Designing a helical minibinder for an S-protein homolog

The surface covered by this binder lay mostly on beta strands of the target, an S-protein homolog from the Heliantheae alliance. It presented a patch of leucines and valines, with arginines and a tyrosine nearby and a phenylalanine on an adjoining loop. The starting design, a 92-residue minibinder, rested two helices against it.

Target sequence: MSFSPKLSFSVFLLFHLCIVMKATTPPSSKWLEPYRVTITNQDVPVVLLRCDDLDASLLKPGNSTSWKFRKNFWDSNKYGCRFYWVDDNFVLQKQAEFTVFDDEVANKLCGTDGYNMNRCYWYITRDGFYYSKNDGSDWNLLHGWNNIG

Starting binder sequence: DLREALRRLKTILRDLLPIYVDFVRHNAPDYRRNEDDGFRDYDGDGDNGDDVEIEVDEDRFSPFDRRMFRAFQRMIRRYRPRARELERKLRA

A model of the two together, with the target as the first chain:
């Protein structure tokens, strides 16, 4: 295969793009795998929680909310959630908003158990929002609280 | 920025109303709701049919639930007029 110098650069770029596209195609199995997301309030007096497409929740310390789904073949599952901190005097003090589940969360933050359940654990604390691939261990702080203005 | 402040207030109101309704539904299932038909749309227009004045026998609540019920009412009464005020300022 012989290329002119002018043409070689363009063909090289196109060849690189094709290779990258093939190498970056996600495994089809992840698109149908089951997921469970669990959100636990550790120590905030009351957390009010609203996630996209889900019922609202009120979480006292130690309470959790959890839901199961399979990743859609045609749509990426995405759950944005909004959180509200109500203090011991029943006053709304703080809020947070972030994506609790999307493809990046699924690939980087959720762990897979021995029976094909992918589990994503979030923990709400006074310091902020932690995730854990293992229920209750190896916590990493990802998000903080914001004051309500 | 008035637009960002309004967007944030509308988001808070849109979230609080279903949480409040679900709280009342679970703790006082015989509640009476002053609601116009079809007002589950929480895009933040704050339409008058979406009135959050829910009539309930507060004596049925535990002390915690009664305080939380009153807290929901205070939150909505605080934020709804502020959102309407910002809406007026942005139209002018």

All structures and outcomes here were computed by a predictive model, and none was confirmed by experiment. Each variant was made from the best design so far and compared with it, and every mutation was in the binder.

1. The first variant was D15->S/A71->I/R74->Y. On the first helix, D15 had packed against target R50, R82 and Y84, forming a salt bridge with R82 and a hydrogen bond with Y84. On the second, A71 had touched target F90, and R74 had hydrogen-bonded to that residue's backbone. The variant scored far below the starting design and could not be placed confidently on the target. Serine cannot form a salt bridge, which offered one explanation, although any of the mutations could have contributed.

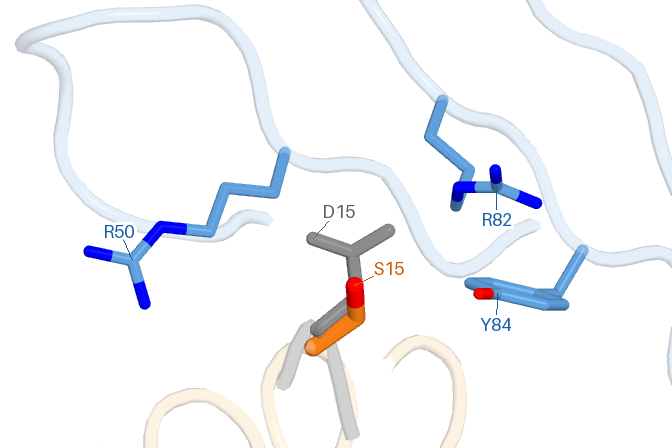
D15->S is shown with the old side chain in gray, the new one in orange, and target R50, R82 and Y84 in blue. Only one of the repeated predictions is pictured each time, with dashes for its possible hydrogen bonds; the discussion ignores those that don't recur across predictions.

2. L16->N put a polar amide in place of a first-helix leucine that only grazed target L48. It was predicted to weaken binding greatly, and no reliable binding arrangement emerged. So slight a contact hardly explained the loss. Leucine may have supported the binder's own fold, and asparagine is also less favorable in a helix.

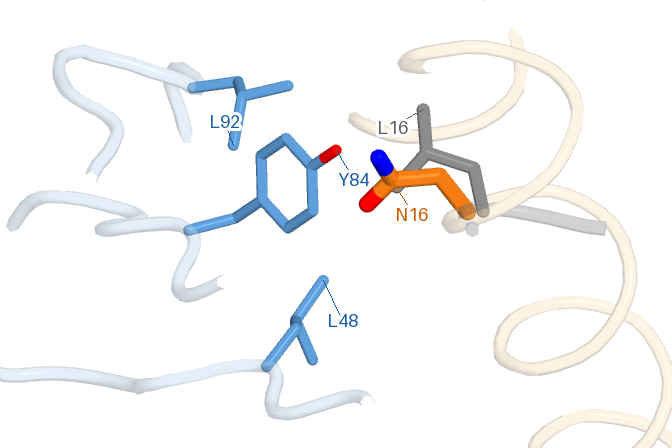
L16->N is shown with target L48, Y84 and L92.

3. F23->M exchanged a first-helix ring that rested on target L58 for a flexible, nonpolar chain. The variant scored about level with the starting design and was not kept. M23 made no consistent target contact, while binder T11 gained packing against target R82 and binder P18 lost its packing against target R50. The ring's contact appeared dispensable, or the other shifts made up for it.

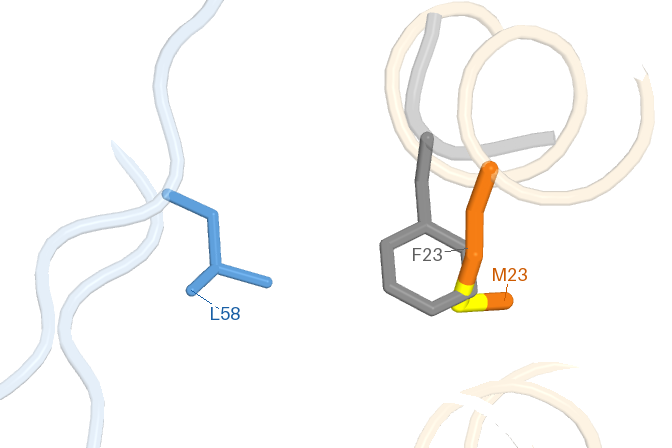
F23->M is shown beside target L58.

4. D15->H changed only the aspartate that engaged target R50, R82 and Y84. This variant scored far below the starting design, and its position on the target was uncertain. Histidine is bulkier and usually neutral, so the result suggested that this arginine-rich spot favored a small, negatively charged side chain.

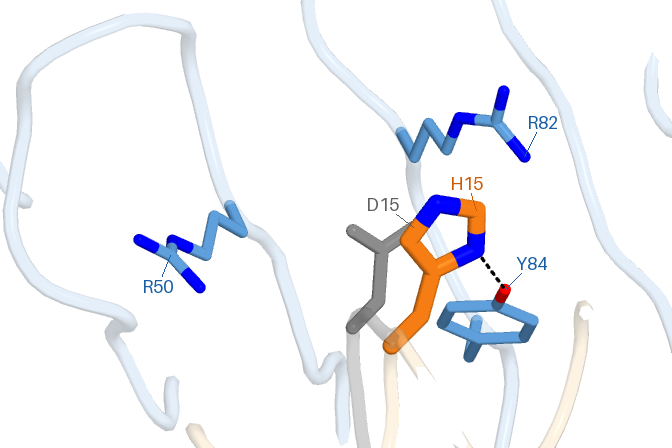
D15->H is shown with target R50, R82 and Y84.

5. F64->W enlarged a second-helix ring that lay against target V46, K60 and F90. The mutation was predicted to strengthen binding and was carried forward. W64 kept the same partners, although packing was lost between binder P18 and target R50 and between binder M75 and target V86. The broader indole probably covered more of the nonpolar surface offered by the valine, the phenylalanine and the lysine's hydrocarbon stem.

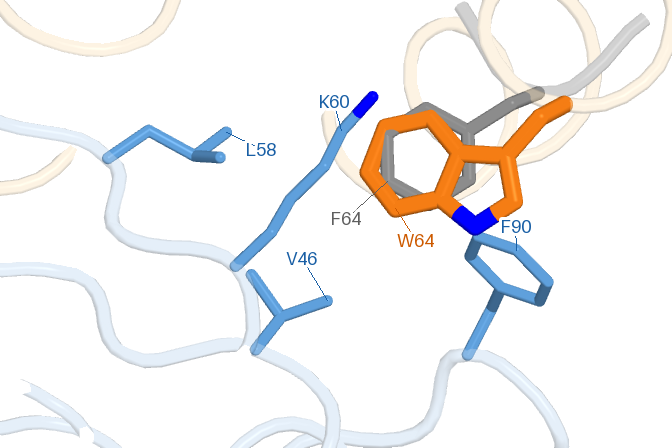
F64->W is shown with target V46, L58, K60 and F90.

6. I19->E introduced an acid on the first helix where isoleucine had packed against target L48 and A56. The variant scored far below the best design so far. E19 retained those neighbors and formed a salt bridge with target R50, while binder M68 lost contact with target L58. The likely problem was the cost of stripping water from a charge on a nonpolar patch, which a new salt bridge need not repay.

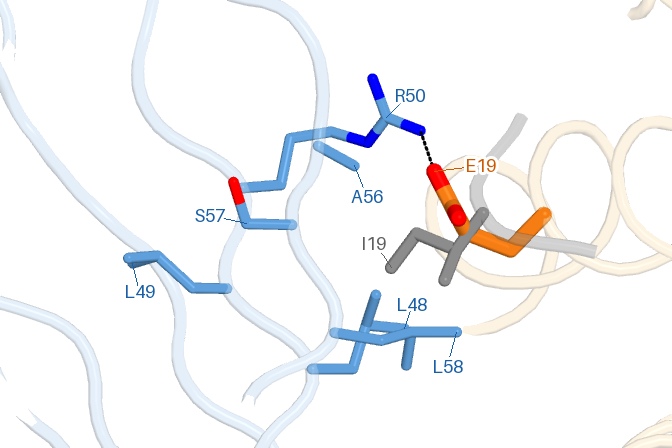
I19->E is shown with target residues including L48, R50, A56 and L58.

7. P18->D/I19->V/I54->D altered a proline that by now only brushed target R50, the isoleucine on target L48 and A56, and a loop residue with no lasting target contact. The variant scored above the best design so far, and all three mutations were carried forward alongside W64. D18 packed against target R50 and formed a salt bridge with it, while V19 touched target L48, R50 and A56. D54 stayed out of the interface, and binder D15 lost its packing on target R82 but kept the salt bridge. Plausibly, an acid at position 18 could reach the arginine while position 19 stayed nonpolar, and removing proline may have steadied the helix. No mutation could be credited individually.

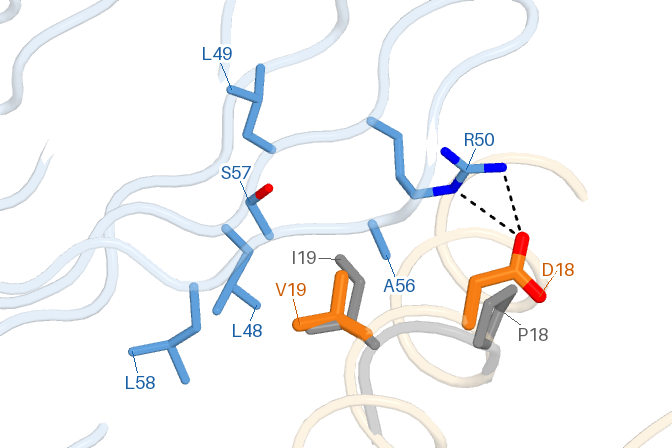
P18->D and I19->V are shown with target residues including L48, R50 and A56.

8. A71->E/F72->K/R74->F changed the middle of the second helix. A71 had rested on target F90, F72 on target L48 and L58, and R74 had bonded to the backbone of target F90. The combination was predicted to weaken binding sharply and gave no trustworthy model of the complex. Charges facing nonpolar residues were a likely liability, as was phenylalanine's inability to replace the arginine's hydrogen bond.

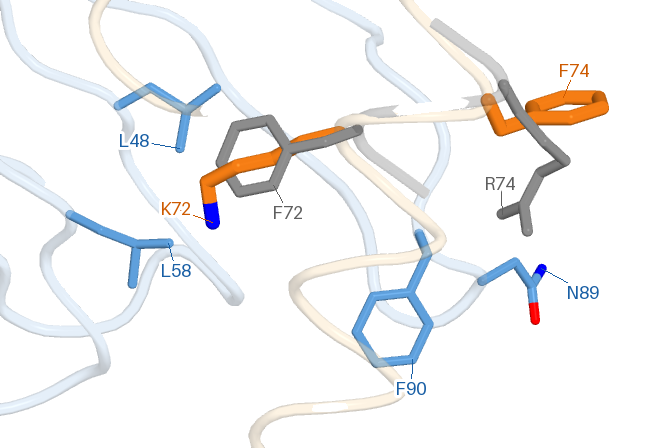
F72->K and R74->F are shown with target L48, L58, N89 and F90, with the variant superimposed on the earlier design's pose.

9. K10->E reversed the charge of a first-helix residue that had no regular partner on the target. Predicted binding was essentially unchanged, and lysine was retained. E10 found no partner either, which probably explained why either charge was tolerated.

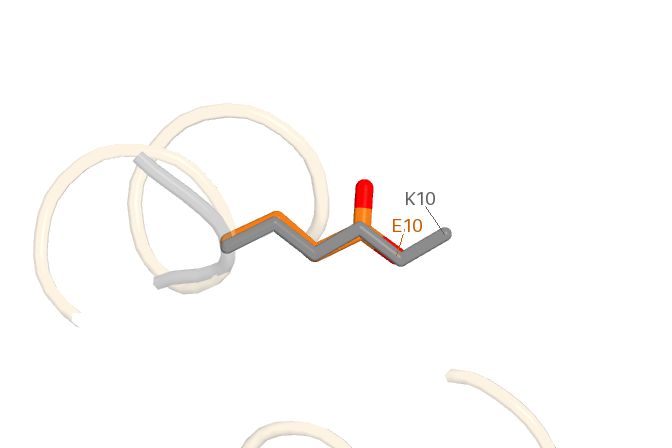
K10->E is shown with no target residue near enough to draw.

10. L16->R/F72->Y/R74->D replaced the leucine that skimmed target L48, the ring on target L48 and L58, and the arginine bonded to the backbone of target F90. The variant scored far below the best design so far, with no dependable placement on the target. As with asparagine earlier, a polar residue at position 16 may have disturbed the fold. However, tyrosine also brought a hydroxyl toward leucines, and aspartate could not donate the arginine's hydrogen bond, so the cause remained unresolved.

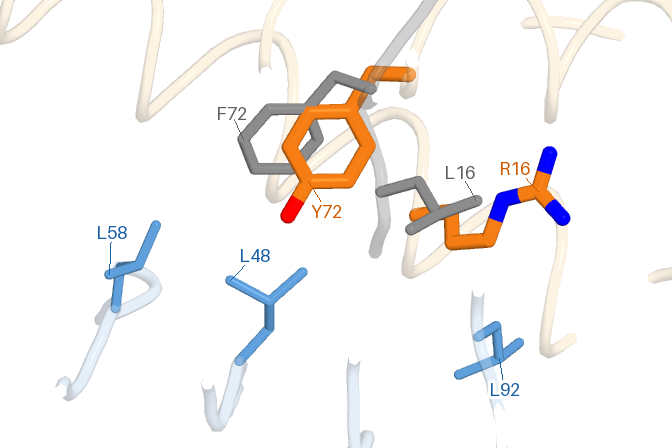
L16->R and F72->Y are shown with target L48, L58 and L92.

11. F23->I/M68->G/R74->I changed the ring on target L58, a second-helix methionine touching target V46, L58 and F90, and the arginine that reached the backbone of target F90. Together they were predicted to weaken binding greatly. None of the new residues held a target contact. Binder W64 shifted from target V46 and F90 to L58, binder M75 picked up target F90, and binder V19 lost target R50. Glycine may have left a gap and loosened the helix, although its effect was not isolated.

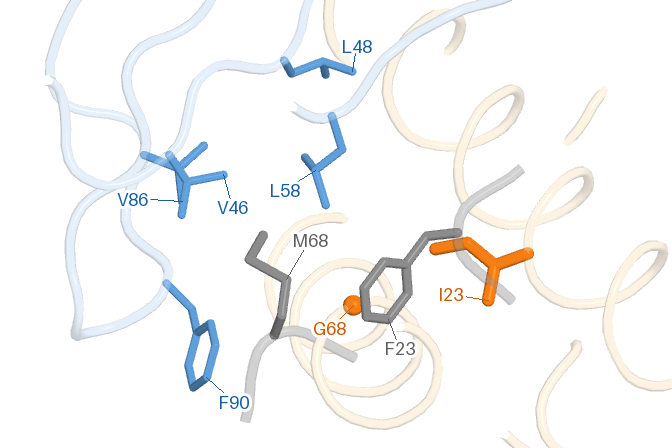
F23->I and M68->G are shown with target V46, L48, L58, V86 and F90.

12. D15->W/M68->V/A71->F replaced the aspartate engaging target R50, R82 and Y84, the methionine on target V46, L58 and F90, and the alanine against target F90. The variant scored far below the best design so far, and its contacts could not be modelled with confidence. Removal of the acid fitted the earlier losses at position 15, but crowding by the new rings or valine's shorter reach could also have mattered.

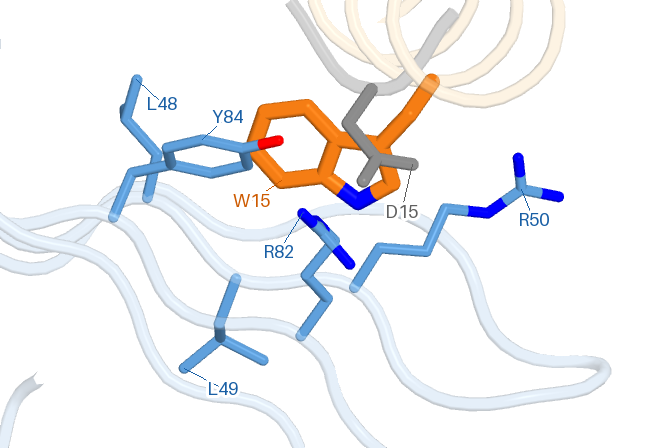
D15->W is shown with target residues including R50, R82 and Y84.

13. F23->R put a positive charge where the ring had met target L58. It was predicted to weaken binding by a wide margin. R23 sat near target K60, and binder D22 came near target D55, both pairings of like charges. Binder V19 and W64 gained contact with target L58, while binder V19, M68 and M75 lost target R50, V46 and L92, respectively. Since methionine had been tolerated here, repulsion and the accompanying rearrangement were likelier causes than loss of the ring.

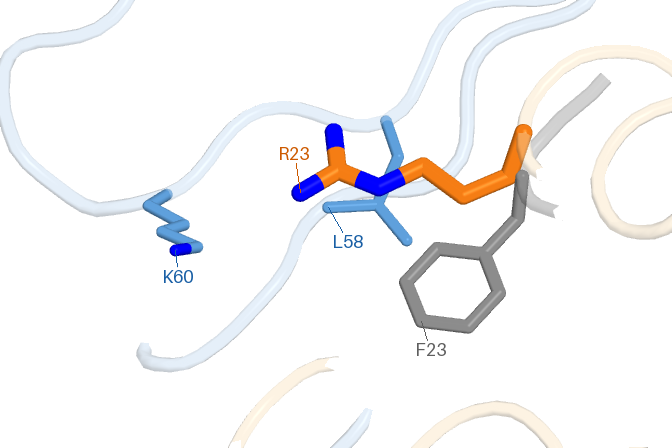
F23->R is shown with target L58 and K60.

14. L90->I changed the branching of a residue near the end of the binder's second helix that made no sustained target contact. The variant scored about the same as the best design so far and was not adopted. I90 also stayed off the target, consistent with a conservative change outside the interface. Binder R14 no longer lay close to the like charge of target R82, without evident benefit.

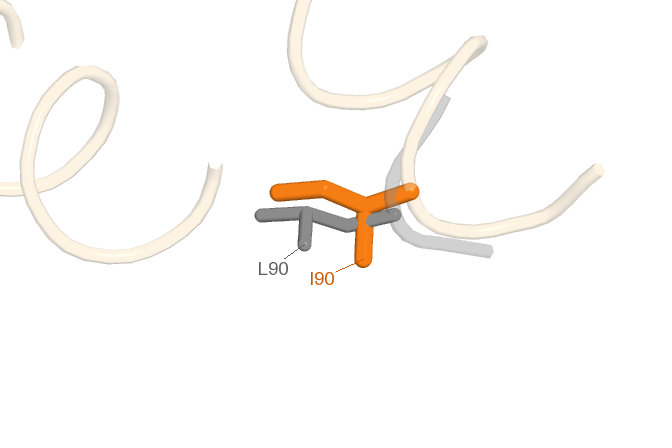
L90->I is shown with no target residue within drawing distance.

15. D15->E/W64->F/Y79->F lengthened the acid facing target R50, R82 and Y84, restored the smaller ring against target V46, K60 and F90, and removed the hydroxyl from a second-helix tyrosine on target L92. The variant scored far below the best design so far and yielded no convincing bound arrangement. Reverting W64 undid an earlier gain, but the starting design had bound in the model with phenylalanine there. Glutamate's extra length may therefore have mattered, though an effect of F79 could not be excluded.

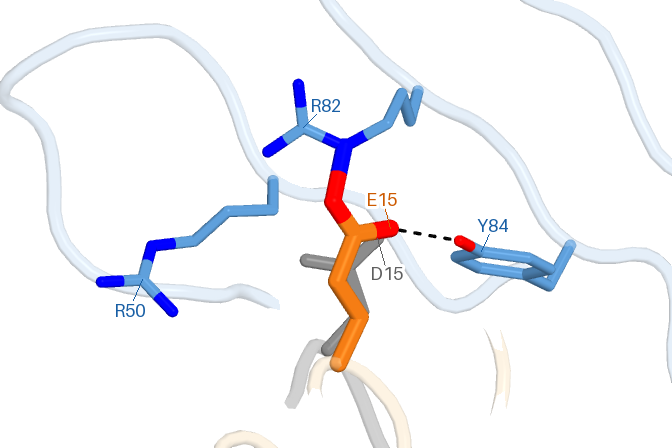
D15->E is shown with target R50, R82 and Y84.

16. R67->E/A71->P/Y79->F altered the arginine and alanine that packed against target F90, along with the tyrosine on target L92. The set was predicted to weaken binding greatly. E67 only grazed target F90, while P71 and F79 kept their predecessors' partners. Binder W64 lost target V46 and F90, binder V19 traded target R50 for L58, and binder M75 gained target V86. Proline may have distorted the second helix and displaced the tryptophan, but the charge reversal and the missing hydroxyl were not tested separately.

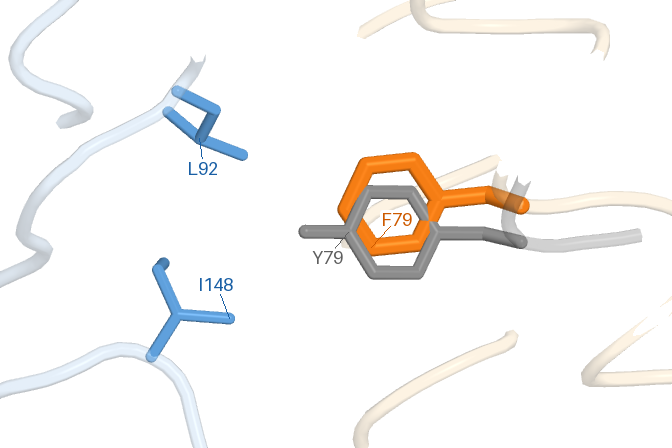
Y79->F is shown with target L92 and I148.

The best design overall was variant 7, which carried P18->D/I19->V/I54->D/F64->W. It scored far above the starting design, and its interface was predicted with confidence.

Final binder sequence: DLREALRRLKTILRDLLDVYVDFVRHNAPDYRRNEDDGFRDYDGDGDNGDDVEDEVDEDRFSPWDRRMFRAFQRMIRRYRPRARELERKLRA

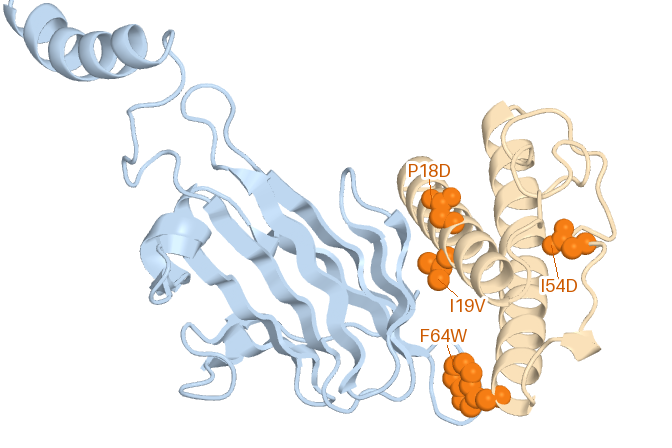
The whole final complex is shown with the target in pale blue, the binder in pale orange, and the side chains changed by P18->D/I19->V/I54->D/F64->W as orange spheres.

On the binder's first helix, the predictions favored acids facing the target's arginines and nonpolar residues facing its leucines. Aspartate at position 15 paired with target R82 and Y84, and every variant that replaced it scored far lower, although only histidine was tested alone. The best design combined it with an acid at 18 for target R50 and a compact nonpolar residue at 19 for target L48 and A56. Leucine was preferred at 16 despite its slight contact, while position 23 accepted phenylalanine or methionine.

On the second helix, the predictions favored tryptophan over phenylalanine at 64, against target V46, K60 and F90. The best design also kept a long nonpolar chain at 68, a small one at 71 and an aromatic ring at 72. Binder R67 packed against target F90, binder R74 hydrogen-bonded to its backbone, and binder M75 and Y79 covered target L92. Support for these residues was less direct, since they were changed only in combinations or, for M75, not at all.

The predictions argued most directly against a polar residue at 16, a negative charge at 19 and a positive charge at 23, and more tentatively against glycine, proline or new charges on the second helix's contact face. A new salt bridge accompanied stronger predicted binding only when the side chains covering the neighboring leucine patch stayed nonpolar.